The target is an FAD-binding oxidoreductase from Alphaproteobacteria.

Target sequence: KDTTTLTLRAERRAMRWRPGQFAFFRAPEAGLSEPHPFTIASAPRPDGTLTFSIRGLGGWTRSLPAILRTGTRVQVEGPYGRFNFRKGGARQIWLAGGIGITPFLAWAESLTEAESRDIHLIYCVPTQEEAIGVETLRAAAARNPRFSFEVVVTTRDGRLTAERLIGAVPFAIRQADLWFCGPTGLKDGILKGLKAQGQTPRRVRFEQFEFT

Starting minibinder sequence: MIRIILKDGESATVIHRLEDSILTVKIRVRDGIATVNIFKDGRFVDRFREEVDPDDTEAVLAVYRDDDGIELHVEMGYVDGELVILINVYENR

Folding the sequences together gives this model.
Amino acid sequence: KDTTTLTLRAERRAMRWRPGQFAFFRAPEAGLSEPHPFTIASAPRPDGTLTFSIRGLGGWTRSLPAILRTGTRVQVEGPYGRFNFRKGGARQIWLAGGIGITPFLAWAESLTEAESRDIHLIYCVPTQEEAIGVETLRAAAARNPRFSFEVVVTTRDGRLTAERLIGAVPFAIRQADLWFCGPTGLKDGILKGLKAQGQTPRRVRFEQFEFT
Amino acid sequence: MIRIILKDGESATVIHRLEDSILTVKIRVRDGIATVNIFKDGRFVDRFREEVDPDDTEAVLAVYRDDDGIELHVEMGYVDGELVILINVYENR
Repeated sequence: KDTTTLTLRAERRAMRWRPGQFAFFRAPEAGLSEPHPFTIASAPRPDGTLTFSIRGLGGWTRSLPAILRTGTRVQVEGPYGRFNFRKGGARQIWLAGGIGITPFLAWAESLTEAESRDIHLIYCVPTQEEAIGVETLRAAAARNPRFSFEVVVTTRDGRLTAERLIGAVPFAIRQADLWFCGPTGLKDGILKGLKAQGQTPRRVRFEQFEFT
Repeated sequence: MIRIILKDGESATVIHRLEDSILTVKIRVRDGIATVNIFKDGRFVDRFREEVDPDDTEAVLAVYRDDDGIELHVEMGYVDGELVILINVYENR
């Protein structure tokens, strides 16, 4: 499991953010002086804490667990970004691959019983052990009957296909917004399949954070 | 199929000839908003308005589709500080 979850507490004023925004993170006293953008994995909380979920895909991110300890002072600059499901319509498909789940965890945590949009999240991971935040998703589904989710474990269930997505989504896809964060291959494969089925959503919005 | 780069304050017009019709796509970028107006045979049929920001990591694909089987895809997002717009047209008859 190469995913590091950091929970940070503000020493002074807490940053205010909307679910799905990102922030720049640095820790100069630990030798991490260059700011790096990470999506905030949590909704705003009354105690002002926030959570990043970071997959160790490359050198810098892979070294974080060895460098950061409880009490290490860090600097967080933000929030930034306009990836925000609230600007979308009444029917939404959230499609996450791997660490791309991060903005959707923050969105799901922010959902209240009053949320009126129909939302279905599909979360694709290679193995069940790599799935993060499932309890957050279960809690969100328990709070709001219009939110539902499923986890697709690709080594067990096969890769997500457009046919599977069409069968899983409980509302009309062509009139829905599709929100995507994850590997480009997943995005391209699903969109190609949806187009072949005449099911291309009216809007597809995607984060370009993936660095491979 | 058609790739356009626009800066804030710029606009472009793309004319795409189909078997039985003509699509005109007019794109304007101003104050961080991209407005896409779509005309079929000279008649306005759809509009997309999207926030675009060079500091933003979001990209968007906007889709126009009509009852004649015409499907227009307009994808836009910043790549290396430039707003890139990709236009593809499909006919499903």

All structures and binding effects here were predicted by computation, and none was measured.

## Mutant 1

When Glu58→Asp and Leu61→Ala were applied to the binder, predicted binding weakened greatly. Glu58 had rested on the target's Phe83 and formed salt bridges with its Lys87 and Arg205, while Leu61, on the same strand, had touched its Val204 and paired with that backbone. The mutant had no reliable placement on the target. Both side chains became shorter, and either could have been responsible.

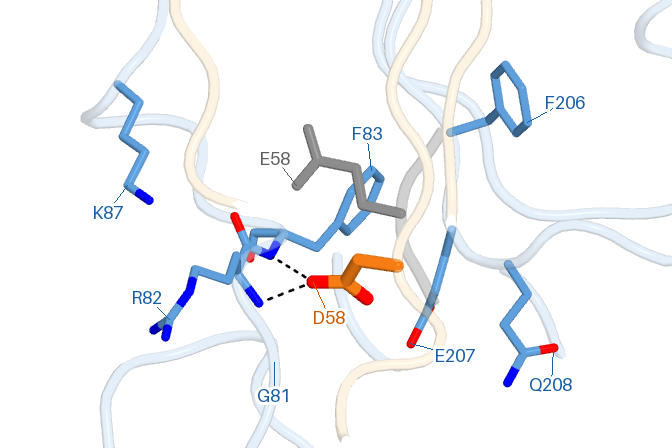
Glu58→Asp near the target's Phe83 and Lys87, with the old side chain gray, the new one orange and target residues blue. Throughout, dashed lines are the polar contacts of just the one model drawn; the description keeps to bonds found in a majority of the models.

## Mutant 2

Glu50→Asp likely made a poorer binder than the starting design. From the neighboring binder strand, Glu50 had formed salt bridges with the target's Arg203 and Arg205. No dependable complex emerged with aspartate, which keeps the charge but is a carbon shorter, suggesting that reach mattered.

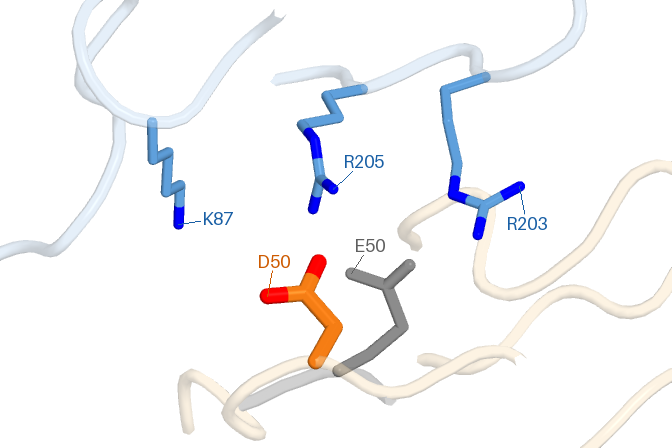
Glu50→Asp, laid onto the earlier pose, with the target's Arg203 and Arg205.

## Mutant 3

Glu58→Phe with Glu75→Gln was predicted to strongly disfavor complex formation. The swaps removed the acid beside the target's Lys87 and Arg205 and neutralized the one lying against its Phe206. The mutant's position on the target was uncertain, and the two effects could not be separated.

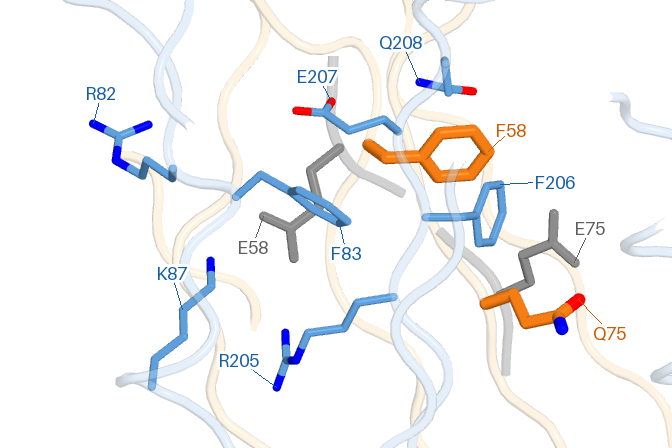
Glu58→Phe and Glu75→Gln, laid onto the earlier pose, near the target's Phe83, Arg205 and Phe206.

## Mutant 4

In the Arg65→Gln mutant, predicted recognition of the target was better. The binder's Arg65 had hydrogen-bonded to the backbone of the target's Thr200, but also pressed its positive charge against the target's Arg174. Neutral glutamine kept the Thr200 bond and hydrogen-bonded to Arg174, probably relieving repulsion. This became the best design so far.

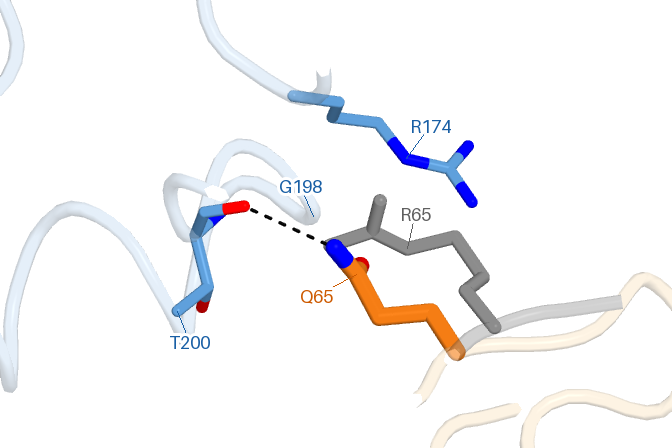
Arg65→Gln with the target's Arg174 and Thr200.

## Mutant 5

With Val79→Glu in place, predicted binding was much weaker than for the best design so far. Val79 had made no lasting target contact, and the mutant could not be placed reliably, so contacts offered no explanation. Glutamate suits strands less well than valine and may have unsettled the binder itself.

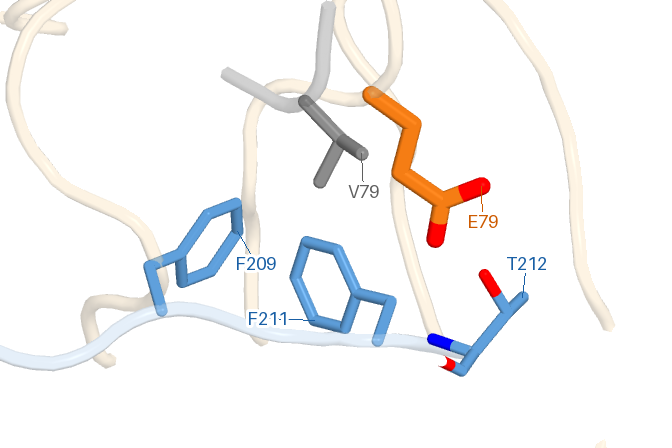
Val79→Glu, laid onto the earlier pose, near the target's Phe209, Phe211 and Thr212.

## Mutant 6

Were Glu50→Leu made, recognition of the target would be expected to deteriorate. Leucine only grazed the target's Arg203, and the salt bridges to Arg203 and Arg205 vanished. Together with the aspartate result, this suggested that binder position 50 needed both charge and length.

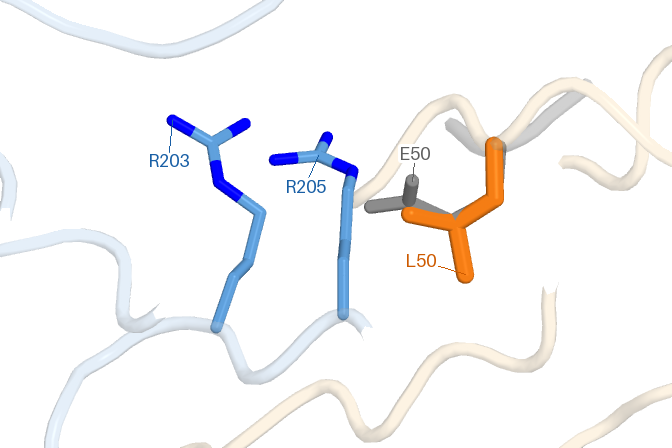
Glu50→Leu with the target's Arg203 and Arg205.

## Mutant 7

When Leu61→Met and Met76→Leu were applied, predicted binding strengthened. Met61 kept leucine's backbone pairing and packing with the target's Val204, while position 76 had no steady target contact before or after. Elsewhere, the binder's Glu71 settled against the target's Lys195, and its Tyr78 gained a backbone hydrogen bond to the target's Gln208. A small adjustment in fit may have helped, though neither swap could be credited alone. Both were carried forward.

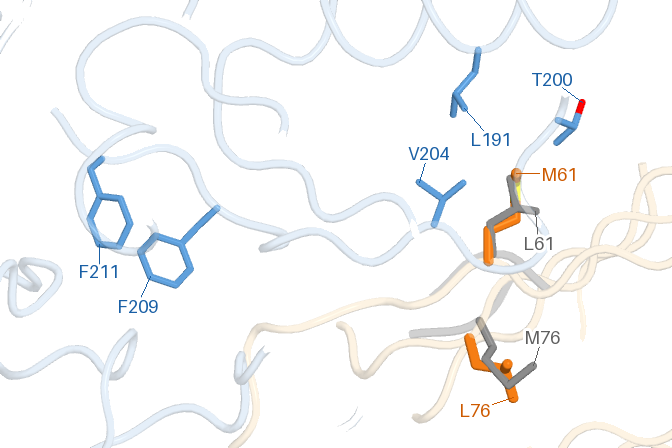
Leu61→Met and Met76→Leu near the target's Leu191, Val204 and Phe209.

## Mutant 8

Asp56→Glu with Thr57→Val likely made a far poorer binder than the best design so far. In this binder loop, Glu56 still touched the target's Arg82 but lost the salt bridge. Thr57 had packed against the target's Phe22 and Phe209, hydrogen-bonded to its Glu207 and paired with its Gln208 backbone. Valine, similar in shape but lacking the hydroxyl, kept only glancing contacts. Either swap could have loosened the loop.

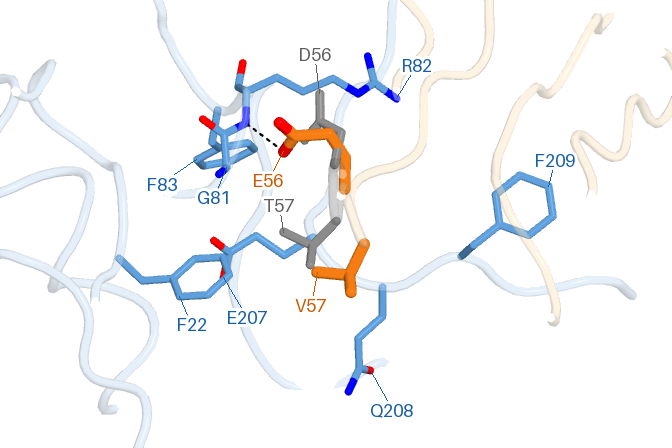
Asp56→Glu and Thr57→Val near the target's Arg82, Glu207 and Gln208.

## Mutant 9

Asp53→Thr with Glu58→Arg was predicted to strongly disfavor complex formation. The binder's Thr53 traded a salt bridge with the target's Arg82 for a hydrogen bond and packing. Arg58 lay against the target's Phe83 and Glu207, without the salt bridges to its Lys87 and Arg205. Together, the swaps made the binder more positive opposite a basic surface, a plausible cause.

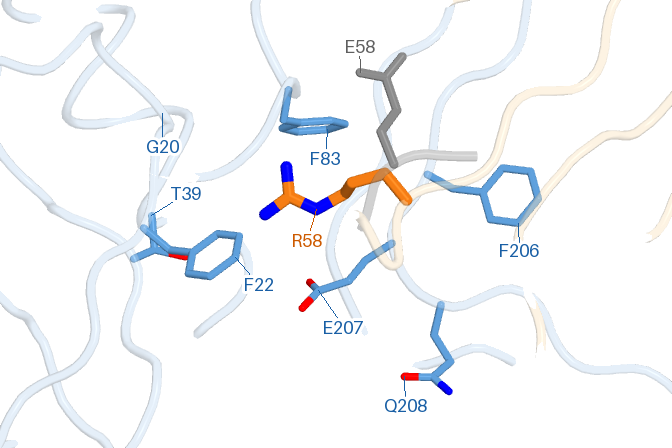
Glu58→Arg near the target's Phe83, Phe206 and Glu207.

## Mutant 10

In the Gln65→Ala mutant, predicted recognition was poorer. Glutamine had hydrogen-bonded to the backbone of the target's Thr200, whereas alanine made no lasting contact. Avoiding positive charge here was apparently not enough, and the long polar side chain seemed useful in itself.

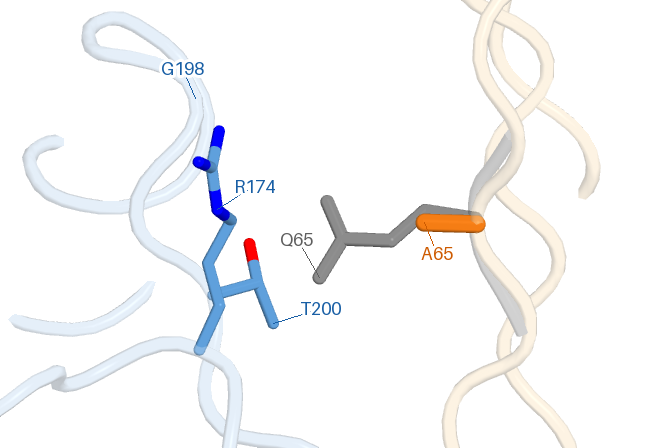
Gln65→Ala with the target's Arg174 and Thr200.

## Mutant 11

With Gln65→Lys in place, predicted binding was weaker than for the best design so far. Lysine lost the bond to the target's Thr200 and put positive charge back beside its Arg174, probably restoring the repulsion. Farther away, the binder's Asp56 lost its salt bridge with the target's Arg82.

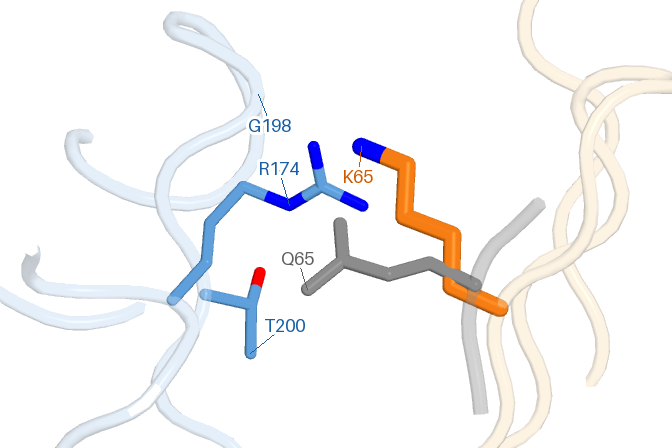
Gln65→Lys with the target's Arg174 and Thr200.

## Mutant 12

Were Ala62→Leu made, recognition of the target would be expected to improve. Alanine, on the binder strand that paired with the target, had only brushed the target's Arg202. Leucine reached far enough to pack against its Arg203. An arginine's carbon stem offers nonpolar surface, and covering it may have accounted for the gain. The swap joined the best design so far.

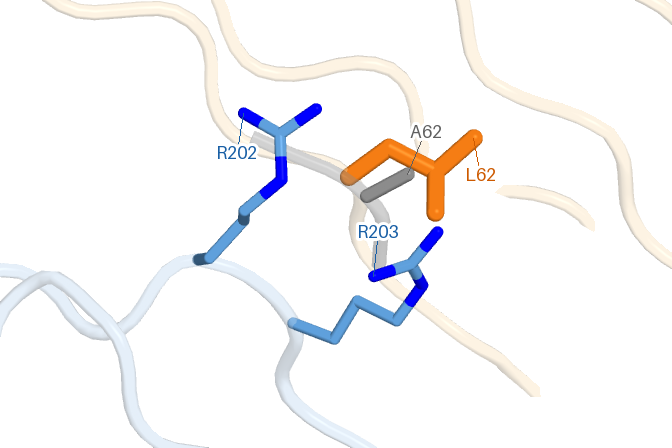
Ala62→Leu with the target's Arg202 and Arg203.

## Mutant 13

When Arg47→Trp was applied, predicted binding stayed about the same. The binder's Arg47 had scarcely met the target's Arg202, and Trp47 hydrogen-bonded to it only through its own backbone. The large ring apparently added nothing, and the swap was not kept.

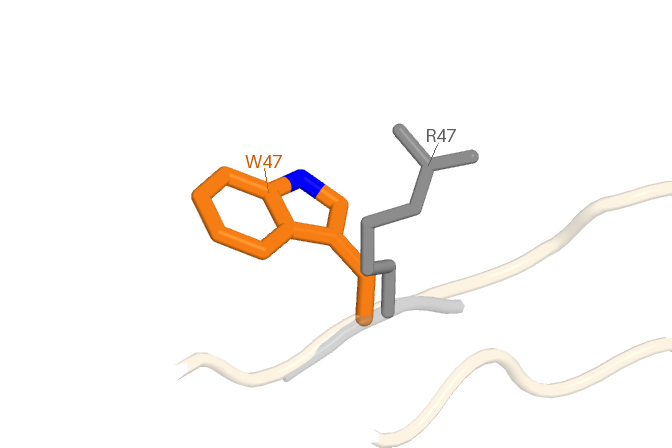
Arg47→Trp, with no target residue close enough to draw.

## Mutant 14

Asp53→His gave a binder likely on par with the best design so far. Histidine kept the packing against the target's Arg82 but lost the salt bridge. That bridge seemed dispensable, perhaps because the binder's Asp56 could serve the same arginine. Asp53 was retained.

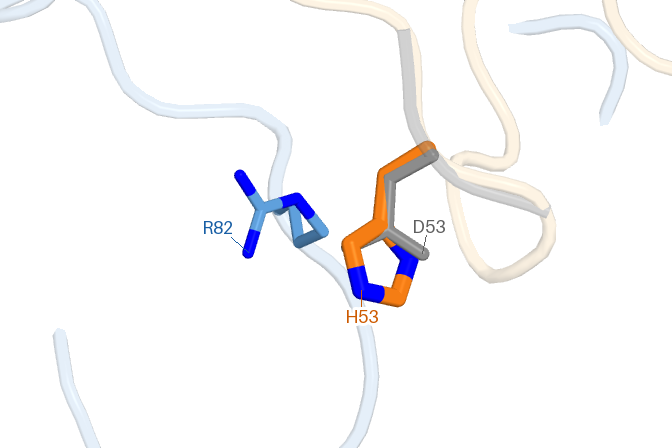
Asp53→His with the target's Arg82.

## Mutant 15

Glu58→Leu likely left complex formation essentially unaffected. Leucine gave up the salt bridges to the target's Lys87 and Arg205 but nestled against its Arg82, Phe83, Arg205 and Phe206. Broader packing apparently compensated, so binder position 58 did not strictly need an acid. With no gain, Glu58 stayed.

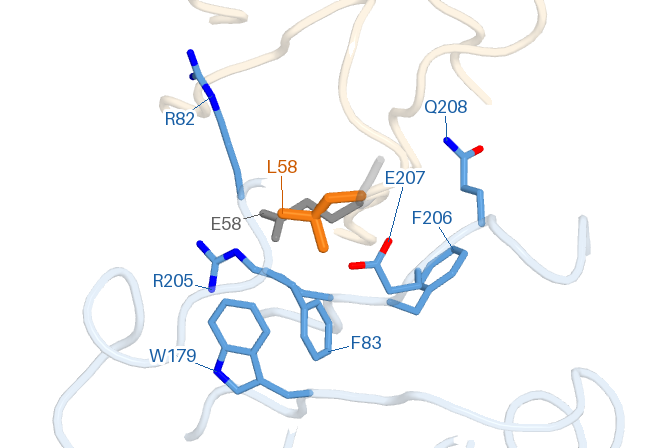
Glu58→Leu among the target's Arg82, Phe83, Arg205 and Phe206.

## Mutant 16

In the mutant combining Phe48→Leu and Val79→Ile, predicted recognition was intact. The binder's Phe48 had lain against the target's Arg202 and Arg203; leucine only skimmed Arg203 and Arg205, and Ile79 made no steady contact. Salt bridges reshuffled, perhaps offsetting the lost packing: the binder's Asp46 moved from the target's Arg202 to Arg203, and its Glu50 from Arg203 to the target's Lys87. Neither swap was kept.

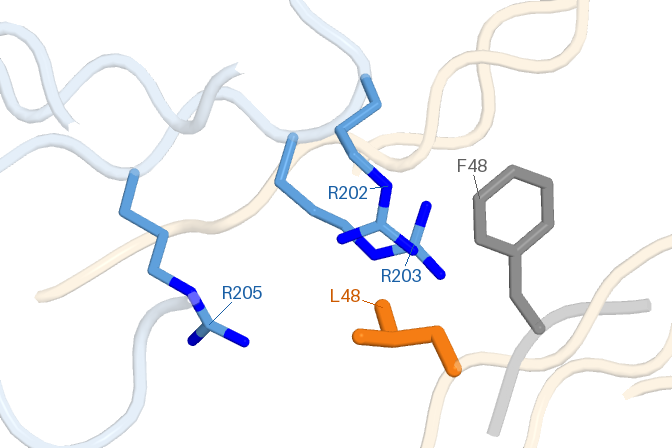
Phe48→Leu with the target's Arg202, Arg203 and Arg205.

## Mutant 17

With Glu58→Arg alone in place, predicted binding was much weaker than for the best design so far. Arginine touched the target's Phe83 and hydrogen-bonded to its Arg82 backbone, but the salt bridges were gone. The binder's neighboring Thr57 also lost hold of the target's Phe22, Glu207 and Gln208. Since leucine had been tolerated, the likely trouble was a long, positive side chain in basic surroundings. This swap alone could have explained mutant 9.

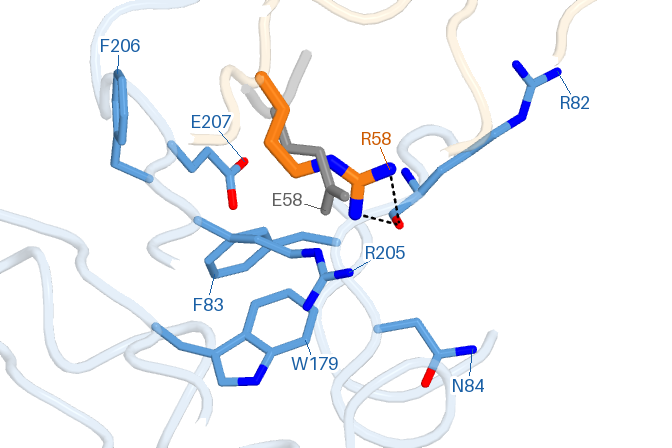
Glu58→Arg near the target's Arg82, Phe83 and Arg205.

## The final design

The best design overall was mutant 12, carrying Arg65→Gln, Leu61→Met, Met76→Leu and Ala62→Leu. It was predicted to bind far better than the starting design, with a confidently modelled interface.

Final sequence: MIRIILKDGESATVIHRLEDSILTVKIRVRDGIATVNIFKDGRFVDRFREEVDPDDTEAVMLVYQDDDGIELHVELGYVDGELVILINVYENR

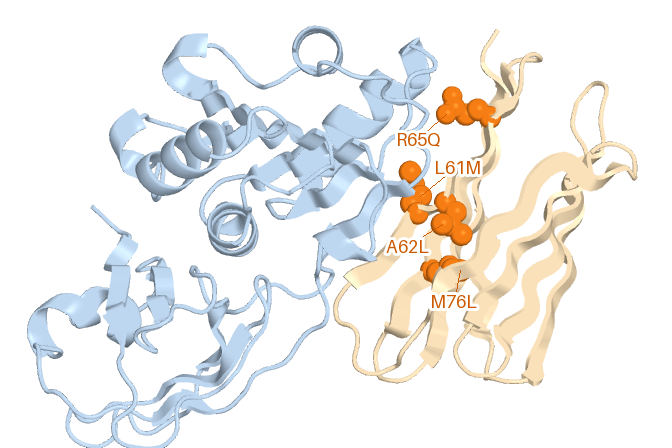
The final complex, with the target pale blue, the binder pale orange and the side chains that differ from the start as orange spheres.

## What the target wants

The predictions favored a binder whose backbone at Thr57, Ala59, Met61 and Val63 paired with the target's Gln208, Phe206, Val204 and Arg202, respectively. Along that stretch, they favored leucine at 62 to cover the target's Arg203, and neutral, polar glutamine at 65 to reach its Thr200 beside Arg174. Methionine at 61 was favored together with leucine at 76.

Against the target's basic face, the predictions favored glutamate at binder position 50, glutamate or leucine at 58, and keeping Asp56 and Thr57 in the loop. Positions 47, 48 and 53 seemed more forgiving. The choices to avoid were positive charge at 58 or 65, alanine at 65, aspartate or leucine at 50, and glutamate at 79. Aspartate and phenylalanine at 58 remained suspect, having been tried only alongside other swaps.